Target, a bacterial (p)ppGpp synthase/HD superfamily hydrolase, or possibly one domain of it: MIDKARSFAVAAHGNQLYGDLPYHTHLDAVVGLLEPYGEQAQVIGYLHDVVEDTGVTITQVERLYGKLVADAVEILSDEEGENRALRKIKTYQKMARVKEELQIALVVKVADRLANVQACHEMHRLDKLAMYQKEHEVFRQSLYRPGLCEPLWEELEQAIQS

Starting design, a 91-residue minibinder: NDDDEDNRGLDVELSETTEGDRRTRRATITGEQGHTIRVVQIIEPNRLTLRFEPGALTIEMTDDEKFPEDKLDRIWRELKRFAKEEVRRLQ

Backbone model:
Amino acid sequence: MIDKARSFAVAAHGNQLYGDLPYHTHLDAVVGLLEPYGEQAQVIGYLHDVVEDTGVTITQVERLYGKLVADAVEILSDEEGENRALRKIKTYQKMARVKEELQIALVVKVADRLANVQACHEMHRLDKLAMYQKEHEVFRQSLYRPGLCEPLWEELEQAIQS
Amino acid sequence: NDDDEDNRGLDVELSETTEGDRRTRRATITGEQGHTIRVVQIIEPNRLTLRFEPGALTIEMTDDEKFPEDKLDRIWRELKRFAKEEVRRLQ
Repeated sequence: MIDKARSFAVAAHGNQLYGDLPYHTHLDAVVGLLEPYGEQAQVIGYLHDVVEDTGVTITQVERLYGKLVADAVEILSDEEGENRALRKIKTYQKMARVKEELQIALVVKVADRLANVQACHEMHRLDKLAMYQKEHEVFRQSLYRPGLCEPLWEELEQAIQS
Repeated sequence: NDDDEDNRGLDVELSETTEGDRRTRRATITGEQGHTIRVVQIIEPNRLTLRFEPGALTIEMTDDEKFPEDKLDRIWRELKRFAKEEVRRLQ
């Protein structure tokens, strides 16, 4: 299942770049952080941007990977809106209400943020790092759940502070 | 804004205050079962702040130019609409 999801995501993202690197570099980093959290988390990790960044639809994800995976990917996709601030309000409020089995989407989002912050350090992208630092309090308030992926949160807190 | 807004089943309390160059628009939206969401739009020279409560979500935008009044009104209308949808979902 994980290998199937990787191949699907790599094909869907095509020639998309992450900085100067192939996009799968980012996907592999996210999924590497998700290994302790099981197969479903790793599948969702590979698929988390396919709907936002490619022509793949939520319906296609549901057909191929089931409803739980599709619902998690939908949660991970940004909300629609003409204004950036309004889109962020909608997205973070959506995440703040996530409960139960769908909390797996929160785990994936934390891993995604940690991978992005780590990449900012590796690539010396201080402008992007500052952006993540500025929004970190809101991000944590919306996504943090006691007992859920605490090791990822510990790494993220350290990476944000540096 | 009156006829364009669907307030069925909701109690909507609106206020606007001005302090110097700062205008603050507030909406408190309460459903029939008592669920309450508050949204705020703060308009300052070259800065727009939106808040969504509960959750204390605050997002700022800056621009070197003054925001057009019609754009500010559209953003406010959409923020209120989103809050009404969220109150109804909690029912």

The site centres on the target's helix from Arg84 to Arg97, with the preceding loop and a second helical stretch around Val138. The binder meets it with strands 4 and 5 and helix 1. Every structure and outcome here is computed, and no binding has been measured. Each design alters the incumbent, the best sequence so far, and is compared with it.

## Design 1: position 79

Binder Leu79, on helix 1, rests against target Leu86. How much can a change of isomer, L79I, matter?

Prediction: The design ranks far lower, and no reliable complex emerges. Isoleucine branches close to the backbone, so it may suit the helix less well or fit poorly against target Leu86.

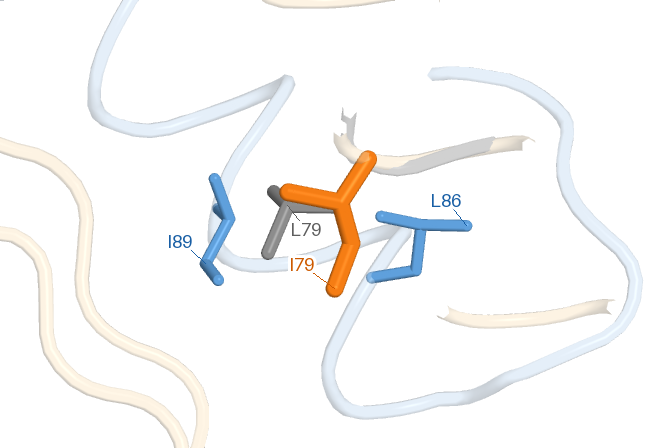
L79I overlaid on the earlier pose near target Leu86 and Ile89, with the old side chain gray, the new one orange and target residues blue. Dashes in these pictures mark polar contacts in a single prediction; the discussion ignores those that don't recur across predictions.

## Design 2: position 78

On the same helix, binder Glu78 touches target Leu86 and lies near the like charge of target Glu82. What happens when E78L makes it hydrophobic?

Prediction: Binding is predicted to weaken sharply, and the binder's placement becomes uncertain. The acid apparently contributes more than any repulsion costs, perhaps because target Lys90 is nearby.

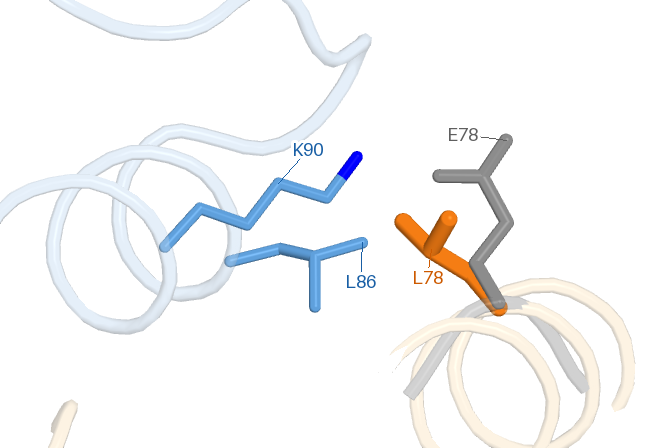
E78L overlaid on the earlier pose, with target Leu86 and Lys90.

## Design 3: positions 52 and 86

Binder Phe52, on strand 4, contacts target Ile89 and Gln93, while binder Glu86, on helix 1, forms a salt bridge with target Arg97. How does the conservative pair F52Y/E86D fare?

Prediction: It ranks lower, without a dependable pose. The added hydroxyl may be awkward to bury, or the shorter acid may miss the arginine, but neither replacement can be singled out.

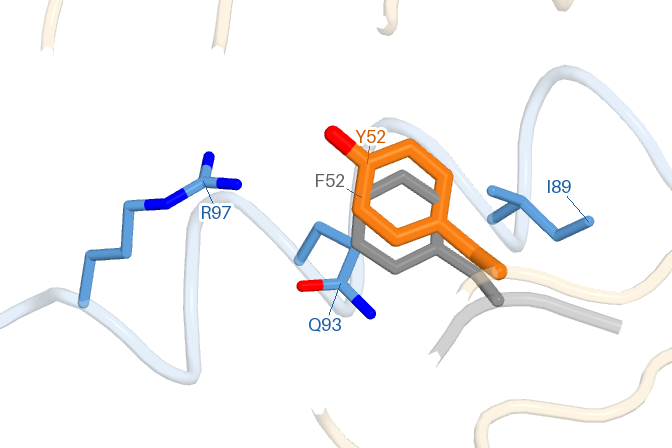
F52Y beside target Ile89, Gln93 and Arg97.

## Design 4: position 58

Binder Thr58, on strand 5, only grazes target Val138. What comes of T58V, which trades its hydroxyl for a methyl group?

Prediction: The rank is essentially unchanged, and the incumbent stays. The valine lies against target Ala85 and Ile89, so a new contact need not bring a gain.

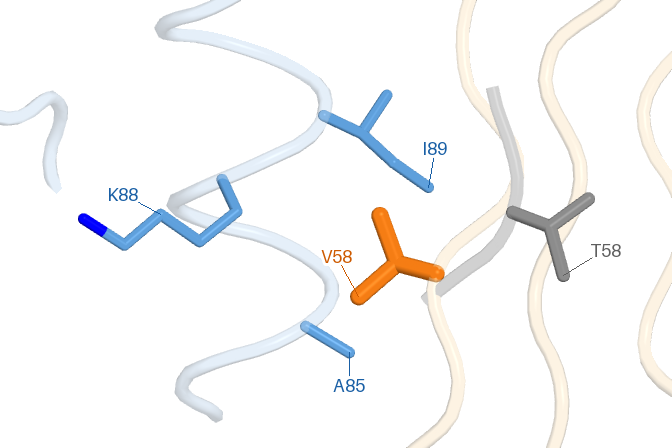
T58V with the old binder overlaid on the new pose, near target Ala85, Lys88 and Ile89.

## Design 5: position 78

Binder Glu78 still sits by target Leu86 and Glu82. What does the broad ring of E78W do there?

Prediction: The predicted effect is strongly negative, with no trustworthy docking. Crowding is possible, but the smaller leucine also ranks far lower, which points to loss of the acid as the shared cause.

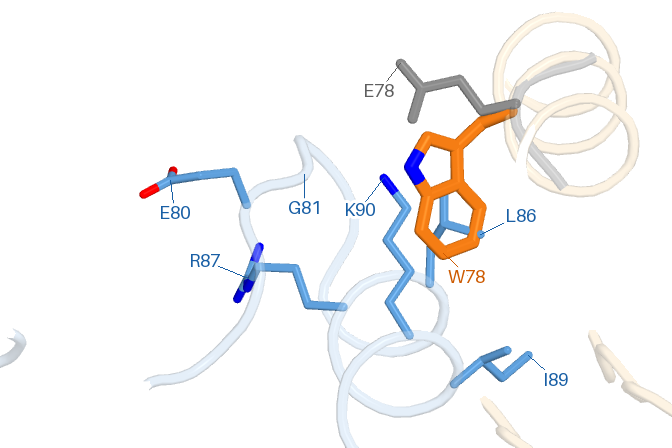
E78W overlaid on the earlier pose, among target Glu80, Gly81, Leu86, Arg87, Ile89 and Lys90.

## Design 6: position 61

Binder Met61, on strand 5, leans on target Ala85. How does an amide of similar length, M61Q, compare?

Prediction: This design ranks higher and becomes the incumbent. Gln61 hydrogen-bonds to target Asn83 and the backbone of target Ala85. The start of a helix exposes polar groups, which probably favors a side chain able to pair with them.

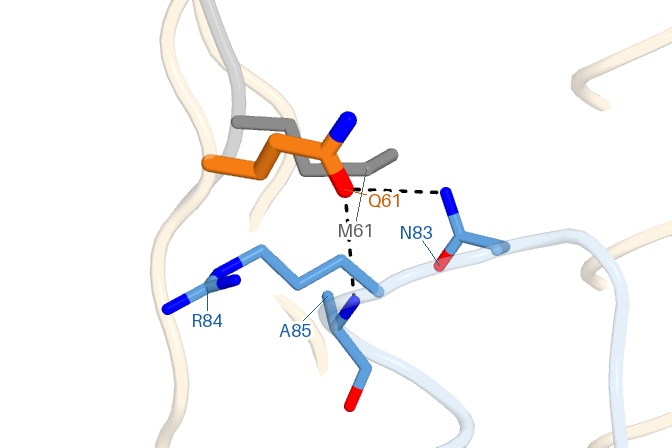
M61Q beside target Asn83, Arg84 and Ala85.

## Design 7: position 79

Binder Leu79 still packs against target Leu86. What follows from placing a charge there with L79D?

Prediction: The replacement is predicted to be severely damaging, leaving the pose unresolved. Aspartate probably pays to shed water beside a hydrophobic patch, and it offers little surface for packing.

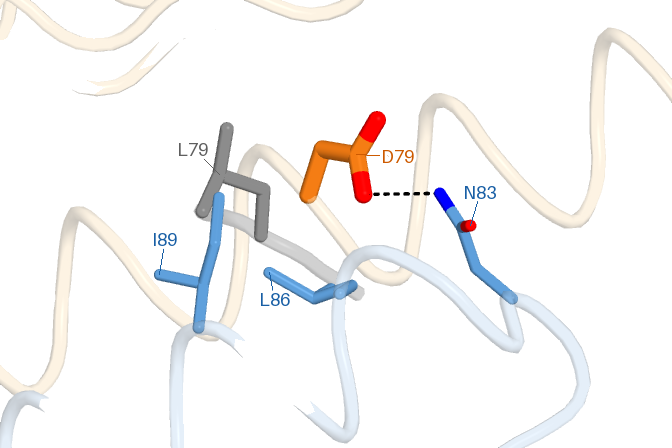
L79D near target Asn83, Leu86 and Ile89.

## Design 8: positions 62 and 79

Binder Thr62, on strand 5, has no consistent partner, and binder Leu79 touches target Leu86. What is the effect of T62D/L79F?

Prediction: The design is predicted to bind more tightly, and both replacements are carried forward. Asp62 forms a salt bridge with target Lys134, while Phe79 covers target Leu86 and Ile89. Binder Ile59 also gains contact with target Val138, and binder Gln61 with target Ala85. Charge pairing and broader hydrophobic cover are both plausible causes, and the credit cannot be divided.

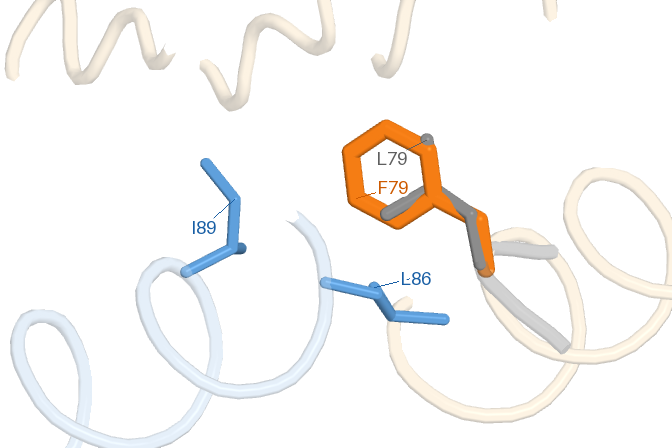
L79F with target Leu86 and Ile89.

## Design 9: position 80

Binder Lys80, on helix 1, makes no lasting contact with the target. Does K80R make a difference?

Prediction: The incumbent remains, as the two rank about level. Arginine keeps the charge and finds no steady partner either, which likely explains the indifference.

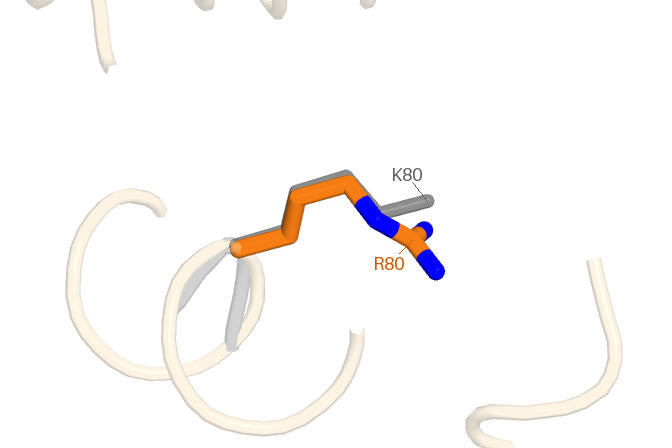
K80R, with no target residue close enough to be drawn.

## Design 10: position 78

In the incumbent, binder Glu78 packs against target Leu86 and Lys90 and forms a salt bridge with that lysine. Where does E78F lead?

Prediction: The design is predicted to bind far more weakly, with no settled pose. Like leucine and tryptophan, phenylalanine cannot pair with a positive charge as an acid does, strengthening the case for a carboxylate here.

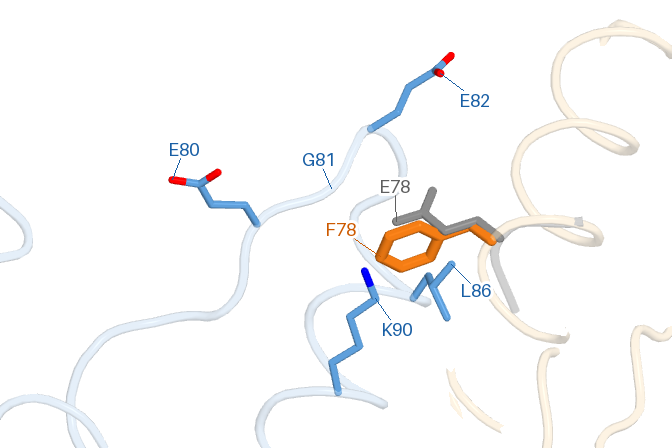
E78F overlaid on the earlier pose, near target Glu82, Leu86 and Lys90.

## Design 11: position 54

Binder Pro54, on strand 4, has no regular contact with the target. What should we expect of P54V?

Prediction: The predicted effect is strongly positive, giving a new incumbent. Val54 merely brushes target Gln93, which hardly explains the gain, but other contacts shift. Binder Leu57 leaves target Ile89 and Tyr92 for Gln141, and binder Gly55 loses its backbone hydrogen bond to that glutamine. Binder Ile59 reaches target Gln93, and binder Gln61 reaches target Lys88. Valine suits strands and restores the backbone NH that proline lacks, so the sheet may settle more favorably.

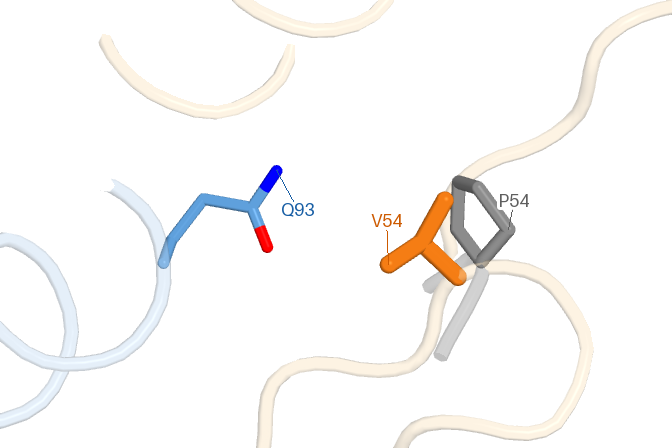
P54V next to target Gln93.

## Design 12: position 50

Binder Leu50, on strand 4, packs against target Ala85, Leu86 and Ile89. What happens when L50A trims it to a methyl group?

Prediction: The replacement is predicted to be tolerated, though it is not kept. Ala50 only skims target Ala85 and Ile89. The lost packing would suggest a penalty, so the contacts do not explain this result.

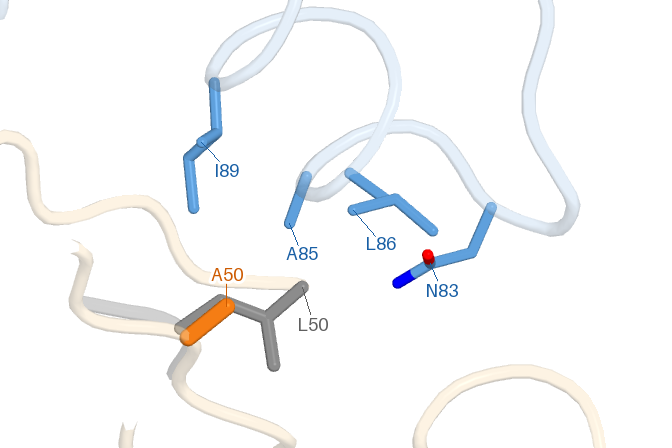
L50A facing target Asn83, Ala85, Leu86 and Ile89.

## Design 13: position 78

Binder Glu78 now touches target Gly81, Leu86 and Lys90, keeps its salt bridge, and hydrogen-bonds to the backbone of target Glu82. How does the shorter acid of E78D compare?

Prediction: It ranks about the same, and glutamate stays. Asp78 preserves the salt bridge and the hydrogen bond, while binder Lys71 gains its own bond to the backbone of target Glu82. Beside the hydrophobic replacements, this suggests that the acid matters more than its length.

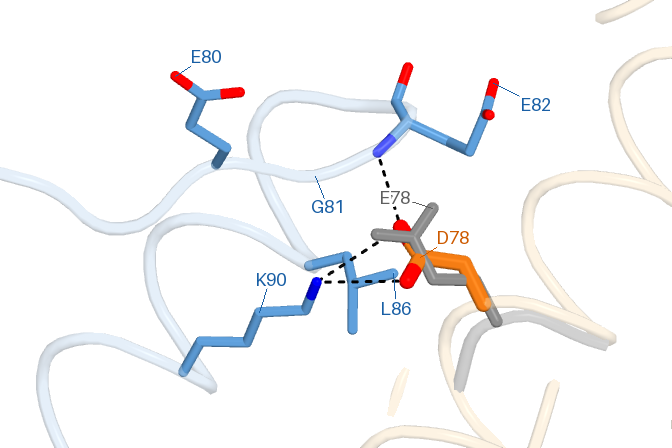
E78D near target Gly81, Glu82, Leu86 and Lys90.

## Design 14: position 57

Binder Leu57, on strand 5, lies against target Gln141. What does the polar replacement L57N do?

Prediction: The predicted effect is neutral, so leucine remains. Asn57 scarcely reaches target Gln141, suggesting that this contact contributes little.

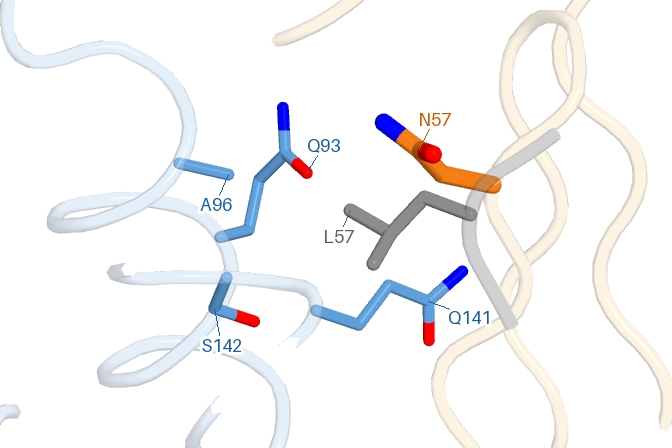
L57N with target Gln93, Ala96, Gln141 and Ser142.

## Design 15: position 61

Binder Gln61 by now packs against target Ala85, Lys88 and Ile89. How does the ring of Q61Y fare?

Prediction: There is no appreciable change in rank, and glutamine is retained. Tyr61 contacts target Ala85, Lys88, Tyr92 and Glu135, hydrogen-bonding to the last. However, binder Asp62 loses its salt bridge to target Lys134, and binder Leu50 loses touch with target Ile89. Gains and losses may cancel.

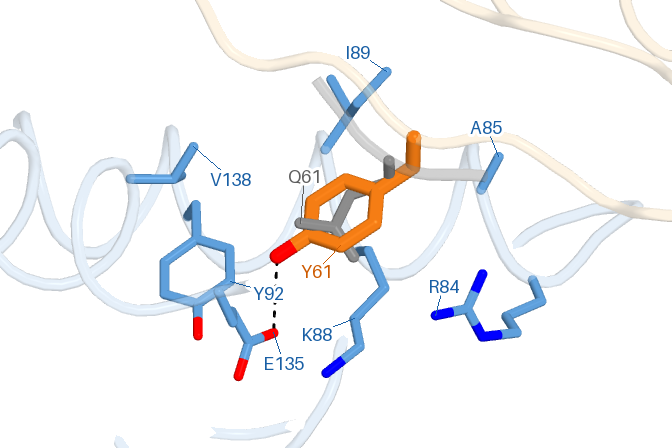
Q61Y among target Ala85, Lys88, Ile89, Tyr92 and Glu135.

## Design 16: position 57

Binder Leu57 still rests on target Gln141. What results from enlarging it with L57Y?

Prediction: The design ranks alongside the incumbent, which stands. Tyr57 packs against target Ala96, Gln141 and Ser142, and hydrogen-bonds to that serine and the backbone of target Tyr92. Since asparagine is equally neutral, side-chain contacts here seem to matter little.

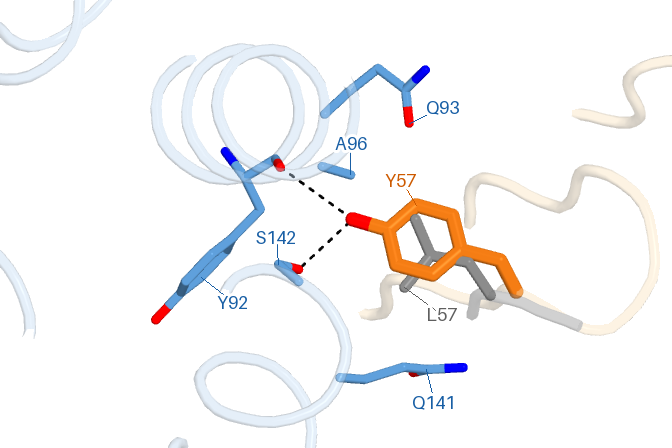
L57Y with target Tyr92, Ala96, Gln141 and Ser142.

## The resulting binder

The best design overall is design 11, carrying P54V/M61Q/T62D/L79F: NDDDEDNRGLDVELSETTEGDRRTRRATITGEQGHTIRVVQIIEPNRLTLRFEVGALTIEQDDDEKFPEDKLDRIWREFKRFAKEEVRRLQ

It ranks far higher than the start, and its interface is predicted with confidence.

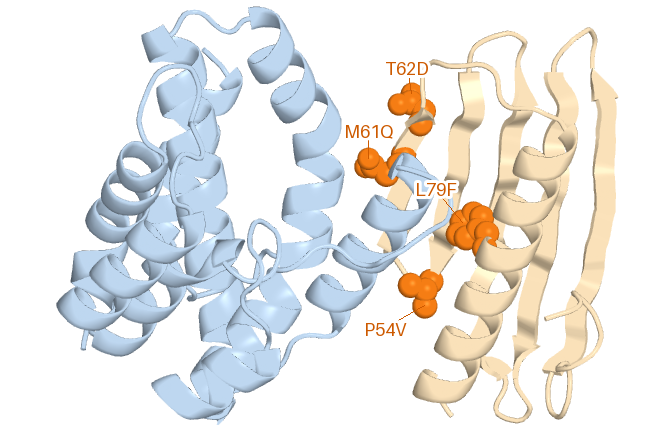
The final complex, with the target pale blue, the binder pale orange and side chains that differ from the start as orange spheres.

The predictions favor hydrophobic cover over target Ala85, Leu86 and Ile89, bordered by acids. On the binder's helix, position 78 calls for glutamate or aspartate facing target Lys90, and hydrophobic side chains are best avoided there. Position 79 takes leucine or phenylalanine, while isoleucine and aspartate fare very poorly. Binder Phe52 and Glu86, the partner of target Arg97, are worth keeping, although they are only tested together.

On the binder's strands, the predictions strongly favor valine over proline at 54. Position 61 prefers glutamine to methionine, with tyrosine an equal alternative to glutamine. Asp62 pairs with target Lys134, but its separate value is unknown. Binder Ile59 and Phe82, along with Arg74 opposite target Glu82, also line the interface and remain untested. Binder positions 50, 57, 58 and 80 accept the replacements tried, and extra contacts at 57 or 58 bring no predicted advantage.